Researcher: The target is large ribosomal subunit protein uL24 from Cytophagales: MAINKELPVKLHVKSGDTVKVIAGDERGKTGVIKSVNRVTQRVIVDGLNLVTKHNKPSAKSPQGGITKMEAPMHVSNVQAIDPKTGDRVRKAPVTKKA

The starting antibody Fv is: VH: QVQLQESGPGLVKPSETLSLTCTVSGFSLSDDSGHWVRQAPGKGLEWLGVIFTDGNTNYNTPFTSRLTISVDTSKNQFSLKLSSVTAADTAVYYCARGAYQAFDHWGQGTLVTVSS VL: EIVLTQSPDFQSVTPKEKVTITCRASQSVRELLHWYQQKPDQSPKLLIKHASELESGIPSRFSGSGSGTDFTLTINSLEAEDAATYYCQQSFALPYTFGQGTKLEIK

Co-folded model of the target and the binder:
Amino acid sequence: MAINKELPVKLHVKSGDTVKVIAGDERGKTGVIKSVNRVTQRVIVDGLNLVTKHNKPSAKSPQGGITKMEAPMHVSNVQAIDPKTGDRVRKAPVTKKA
Amino acid sequence: QVQLQESGPGLVKPSETLSLTCTVSGFSLSDDSGHWVRQAPGKGLEWLGVIFTDGNTNYNTPFTSRLTISVDTSKNQFSLKLSSVTAADTAVYYCARGAYQAFDHWGQGTLVTVSS
Amino acid sequence: EIVLTQSPDFQSVTPKEKVTITCRASQSVRELLHWYQQKPDQSPKLLIKHASELESGIPSRFSGSGSGTDFTLTINSLEAEDAATYYCQQSFALPYTFGQGTKLEIK
């Protein structure tokens, strides 16, 4: 009876972890997780999966402009790694034996 | 528009706890991370730690046993507590917004002196 | 921990000259390297993000280049107000780290 609760909310990563992207356009790249959404099972990795946002001029940003933002990635597309060695951690258990 | 401001006592006795608050406006701490950085007189910048938008924290290695960073999102404030201070902790303390992979806005800094 | 080493530590420069400051990382940080300017008694100010992206409001005489481990901040025609200490900073991995700083003074 705990399968839904344990699987969706037990993520192998947290903010501050270094991860390697294992699928998609950012495959092979490494970065630090800056946000985890446990409901959607998505992470934002600092500097990765950048998308262009066109900001219209406003009172807060009179010139408007273009900014880059990290778009979320599903946790299945990232793998925790040891930032010192770059070695991966097995996908099911998160960083066993520090 | 985006502003950060450090506040707290400027003088702390050795062995006591240094406590600072960063009050932010123009953005929400639920949207962007808060960082603490310090600078000893005449020295370079030293990153202390972060509180992420999900409430997780991470502290620079020398500070893991002494440093606590917390947030009050309803007040749009985050804080620093550094226990067991010594003269080596005398520094200007800055809070900064972590956005767009960098520290794009900084507080004015507050000098904390550790002295008897 | 990723160590960032800047060069030079100090440079005395003449206005209008081209100035180059380097930052070398102990391991690849890709493009997650940022540059800050700090004038005396002021907070740091972001100049360049992602190695080469000029921050809004920063004069175009500032530029950044590099990727991986070797990065350069360039001031193409030094102005008197550019006298400051410059820091590189990486956001590739925690703990985030700064270079030791490069102080520029006007002759």

Modeller: Every structure and outcome here is a computed prediction, not an experimental measurement.

Researcher: Numbering sequentially along each chain, the first round introduces VH Q101S + VL R30K. What happens to binding?

Modeller: Predicted binding stays put, so the start remains the working design. VH S101 rests against target D46 as the glutamine does. VL K30 hydrogen-bonds to target T30, which the arginine only grazes, but the pair brings no net gain.

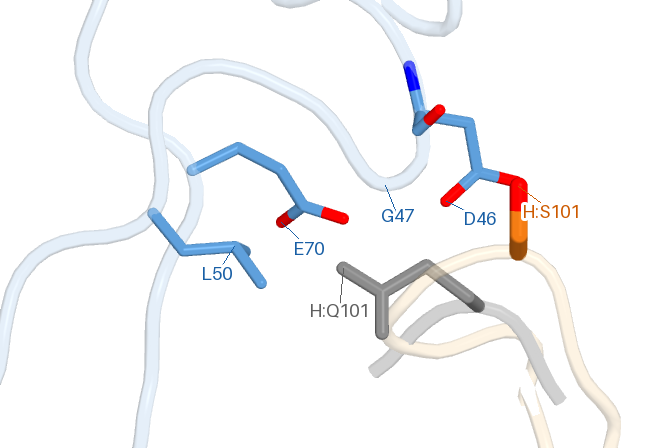
VH Q101S near target D46 and G47, with the old side chain gray, the new one orange and target residues blue. The close-ups each come from a single predicted structure, whose polar contacts are dashed; the discussion ignores those that don't recur across predictions.

Researcher: How does binding shift, if at all, with VH F52H + T53D + N56R + Y100N?

Modeller: It shifts sharply downward in the prediction, with no reliable pose. VH F52 lies against target S15, G16 and K34, while the other three hardly reach the target. A smaller, polar ring may weaken that packing, though no swap is isolated.

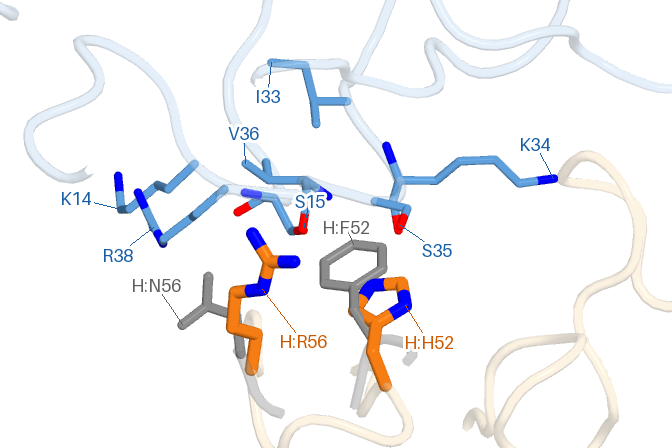
VH N56R and F52H, overlaid on the earlier pose, near target S15 and K34.

Researcher: Does VH F52Y + N56M make the association less stable?

Modeller: Yes, it is predicted to be less stable, and the placement becomes uncertain. Tyrosine's hydroxyl may fit poorly where VH F52 meets the target, but the methionine, replacing a glancing contact with target S15, could also contribute.

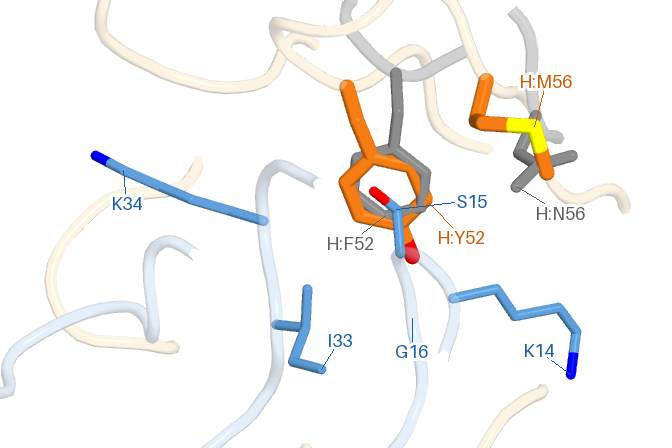
VH F52Y and N56M near target S15, G16 and K34.

Researcher: What happens with VH D54A + Q101H + VL R30V + L94Q?

Modeller: Computed binding falls steeply, leaving no dependable pose. Alanine cannot keep VH D54's hydrogen bond to target S15, and VL Q94 puts a polar group where leucine covers target G16. Either could hurt, as could the other two swaps.

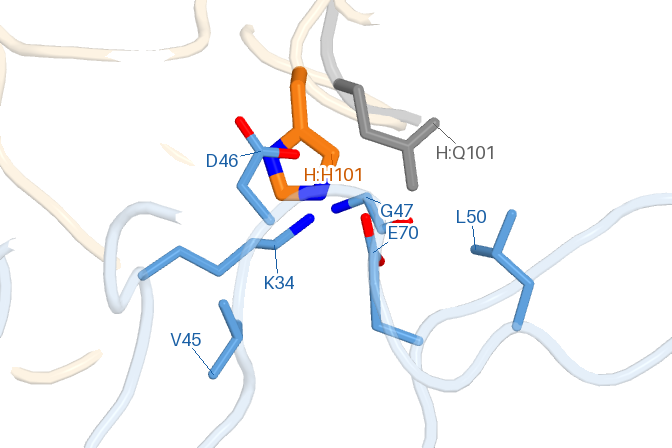
VH Q101H, overlaid on the earlier pose, near target D46 and G47.

Researcher: Does binding shift with VH Y100H alone?

Modeller: It shifts strongly upward in the prediction, and this becomes the working design. The tyrosine only brushes target K68. Histidine hydrogen-bonds to that residue's backbone and to target E70, while its own backbone bonds to target D46. A compact ring that can donate and accept hydrogen bonds seems to suit this polar patch. Elsewhere, VH Q101 and VL R30 gain bonds to the backbones of target T30 and G28 respectively, and VL Q27 meets target K84.

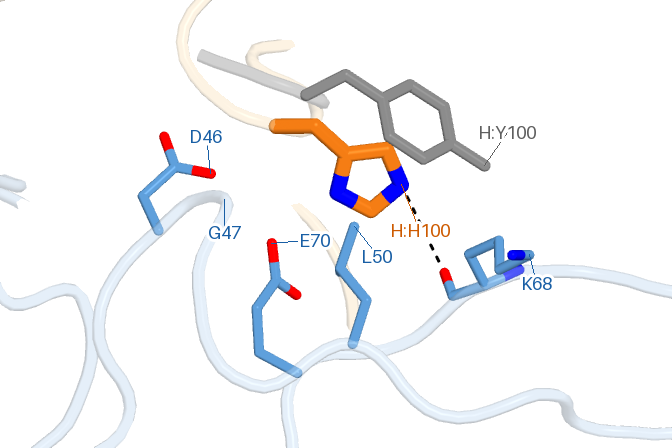
VH Y100H, with the old binder overlaid on the new pose, near target D46, K68 and E70.

Researcher: Does VH H100Y + VL R30K destabilize the complex?

Modeller: No, modelled stability is about the same, and the working design stands. Tyrosine loses the bond to target E70, but keeps those to D46 and K68 and leans on L50. VL K30 bonds to target T30 but not G28. So tyrosine can serve here too; the contacts don't explain why reverting costs so little.

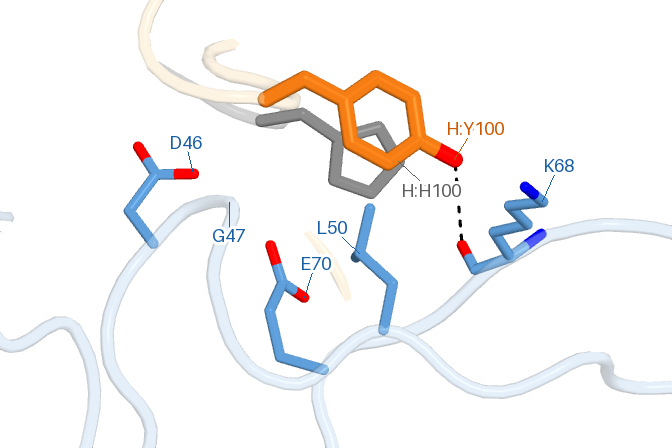
VH H100Y near target L50, K68 and E70.

Researcher: Suppose VH F52Y + VL L94V goes in. What happens?

Modeller: Predicted binding drops heavily, with no trustworthy pose. VH F52 fits against target S15, G16, V32 and K34, and VL L94 also touches G16. An added hydroxyl and a shorter aliphatic side chain may each disturb this shared patch.

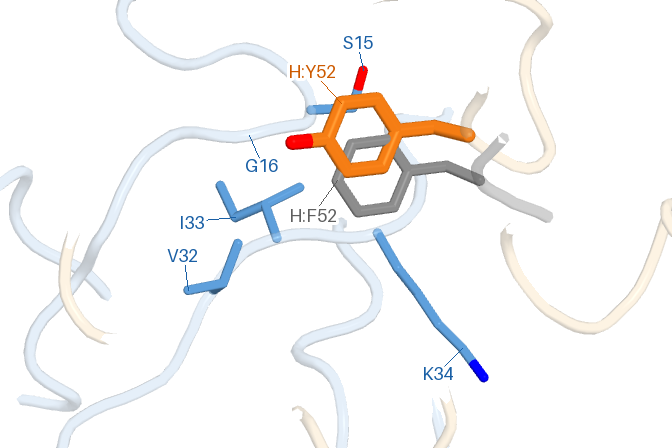
VH F52Y near target G16, V32 and K34.

Researcher: How does binding respond to VH S28W + D54H + H100K + VL F92S?

Modeller: It is predicted to fall a long way, and the pose is unresolved. VH S28 has no steady contact, but VH D54 and H100 both supply hydrogen bonds, and VL F92 spreads over target T18, T30, I81 and P83. Serine probably cannot cover that surface, though the blame can't be divided.

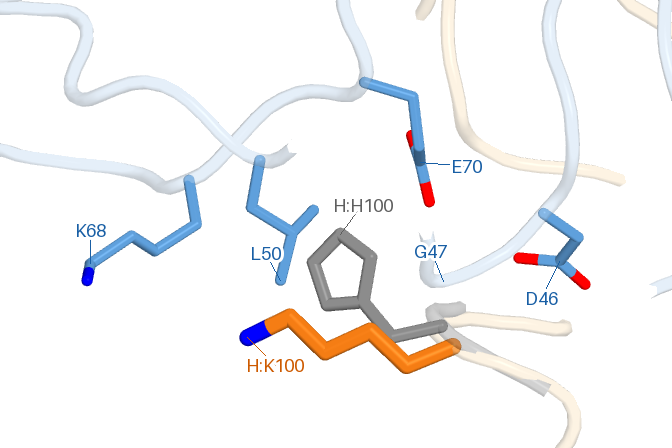
VH H100K, overlaid on the earlier pose, near target D46, K68 and E70.

Researcher: Is the association less stable with VH G26E + D31T + D32L + D54K?

Modeller: Yes, far less in the model, which finds no convincing pose. Leucine removes VH D32's salt bridge to target K34. Lysine replaces the short, acidic VH D54, which bonds to target S15 and the V36 backbone. Losing negative charge around target K34 is a plausible cause.

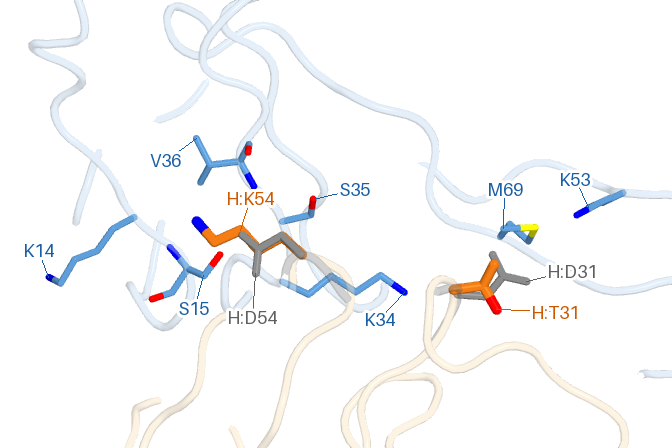
VH D54K and D31T, overlaid on the earlier pose, near target S15, K34 and M69.

Researcher: What does VH D31Q + G98D do to binding?

Modeller: Predicted binding increases, and both swaps join the working design. VH Q31 keeps the backbone bond to target K34 and the contact with M69. VH D98, where glycine has no steady partner, sits near target D46, and like charges normally repel. These contacts don't explain the gain.

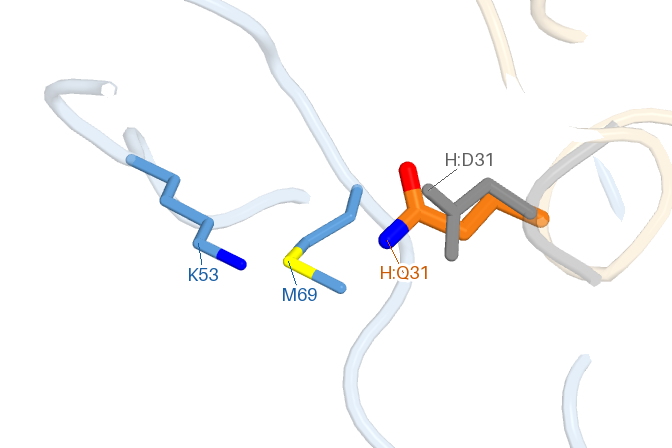
VH D31Q near target K53 and M69.

Researcher: Which way, if any, does VL L94D move binding?

Modeller: Sharply downward, as modelled, with no settled pose. Leucine lies on target G16, where the lack of a side chain exposes backbone. Aspartate is shorter and costly to take out of water, so this single swap suggests a need for nonpolar cover.

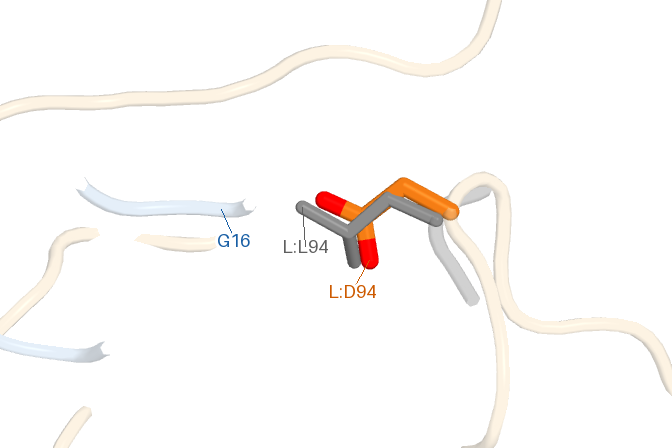
VL L94D, overlaid on the earlier pose, near target G16.

Researcher: Does VH D54F + H100Y loosen the association?

Modeller: Yes, predicted stability is much lower and the pose unreliable. Tyrosine at VH 100 is tolerated in round six, so suspicion falls mainly on VH F54, whose bulky ring cannot make aspartate's bonds to target S15 and V36.

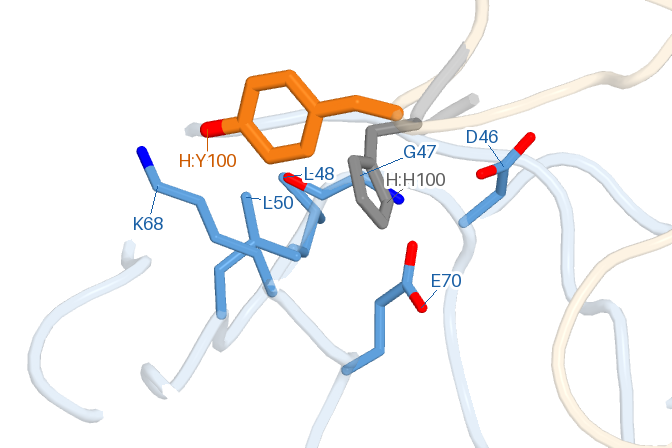
VH H100Y, overlaid on the earlier pose, near target D46, L50 and E70.

Researcher: What happens to binding with VL E55V?

Modeller: It is expected to stay put, and the swap isn't kept. Neither residue makes lasting contact with the target, which probably explains why removing the charge matters little.

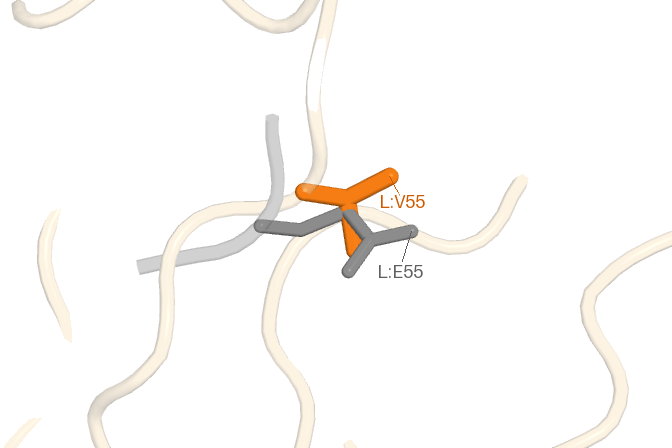
VL E55V, with no target residue close enough to draw.

Researcher: How does binding shift with VH Q31I + T53L + G55E + VL R30G?

Modeller: Upward in the prediction, and all four enter the working design. VH L53 keeps the backbone-to-backbone bond with target K34, trading threonine's side-chain bond for packing against target K34, S35 and I44. VH I31 preserves the contacts with target K34 and M69, and VH E55 has no steady partner. VL G30 gives up target T30 but removes a positive charge near target K20. VH H100 loses its bond to target K68. Added packing and less repulsion may outweigh the losses, but no swap earns individual credit.

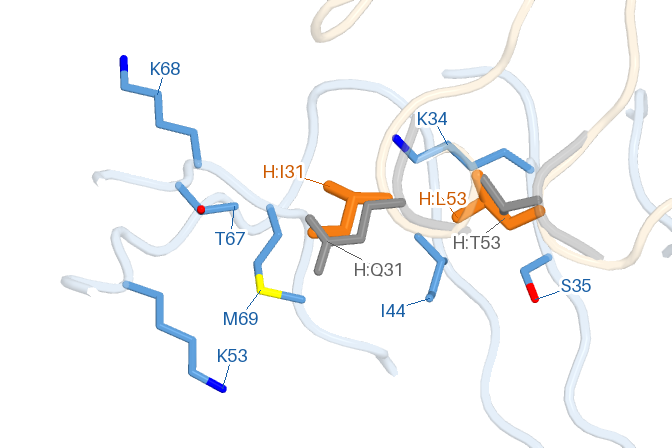
VH Q31I and T53L near target K34, I44 and M69.

Researcher: Does VH F52S + L53S + D54Y + N56L make the complex less stable?

Modeller: Yes, much less by prediction, and no clear pose emerges. The serines strip nonpolar bulk from around target V32, K34 and I44, while tyrosine displaces the hydrogen-bonding aspartate. Together they probably undo CDR-H2's fit.

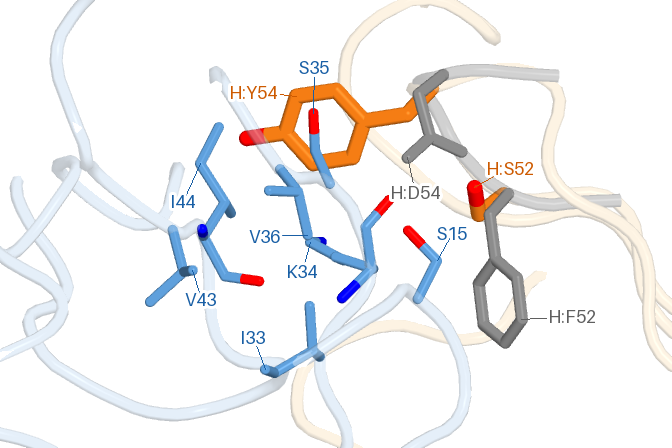
VH D54Y and F52S, overlaid on the earlier pose, near target S15, K34 and V36.

Researcher: What happens with VH I31D + D98T + H100Y + Q101S?

Modeller: Computed binding decreases greatly. VH T98 gains a hydrogen bond to target D46, but VH D31 disengages, VH Y100 lacks the bonds to target D46 and E70, and VH S101 loses glutamine's side-chain bonds. CDR-H2 packing thins too. Three of these residues are tolerated earlier, so their cost seems to depend on context.

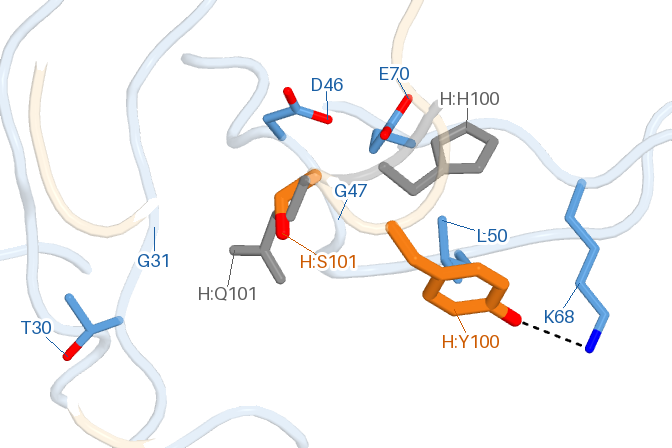
VH H100Y and Q101S near target T30, D46 and E70.

Researcher: How does VH Q101G shift binding, if at all?

Modeller: Far downward in the prediction, so it isn't kept. Glutamine bonds to the backbones of target T30 and D46 and nestles against D46 and G47. Glycine retains only its backbone bond to target D46. VH I31 also loses target M69, and VL Y96 loses target V32, suggesting that glutamine steadies the wider interface. Serine may pass in round one because those side-chain bonds haven't yet formed.

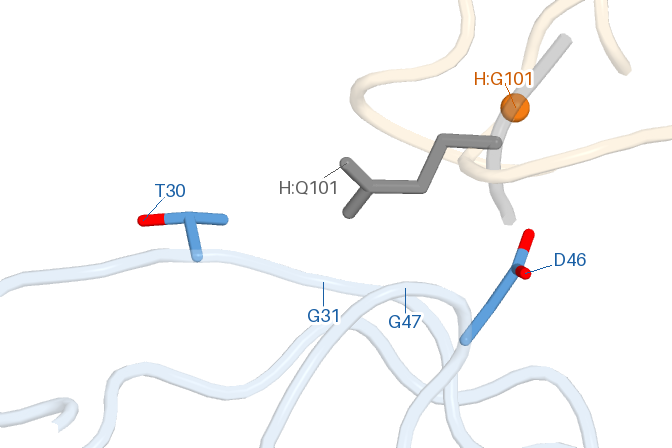
VH Q101G near target T30, D46 and G47.

Researcher: Which design is best overall?

Modeller: The one from round fourteen, carrying VH D31I + T53L + G55E + G98D + Y100H + VL R30G. It is predicted to bind far better than the start, with a confidently modelled interface: VH: QVQLQESGPGLVKPSETLSLTCTVSGFSLSIDSGHWVRQAPGKGLEWLGVIFLDENTNYNTPFTSRLTISVDTSKNQFSLKLSSVTAADTAVYYCARDAHQAFDHWGQGTLVTVSS VL: EIVLTQSPDFQSVTPKEKVTITCRASQSVGELLHWYQQKPDQSPKLLIKHASELESGIPSRFSGSGSGTDFTLTINSLEAEDAATYYCQQSFALPYTFGQGTKLEIK

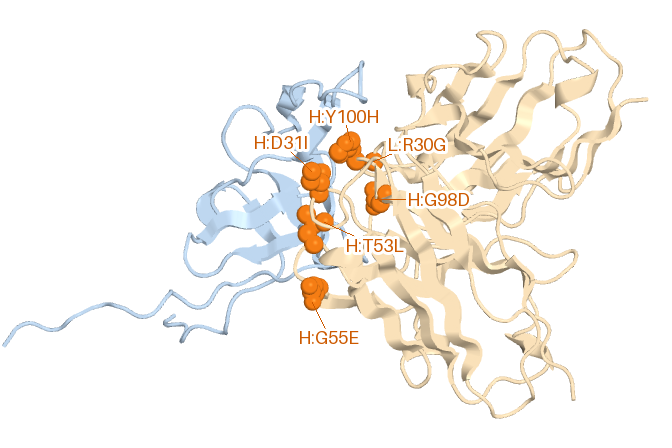
The final complex, with the target pale blue, the binder pale orange and side chains that differ from the start as orange spheres.

Researcher: What does this target want from a binder?

Modeller: The predictions favor hydrogen-bonding side chains in CDR-H3: glutamine at VH 101 to reach the backbones of target T30 and D46, and histidine at VH 100 toward target E70, though tyrosine sometimes serves. They also favor nonpolar leucine at VL 94 over target G16. Single swaps support all three.

Combined swaps, less conclusively, favor phenylalanine at VH 52 and leucine at VH 53 around target K34, aspartate at VH 32 for its salt bridge, aspartate at VH 54 for target S15 and V36, and phenylalanine at VL 92 over target T18 and I81. The predictions argue against acidic VL 94, glycine at VH 101, more polar residues at VH 52, and replacing VH D54.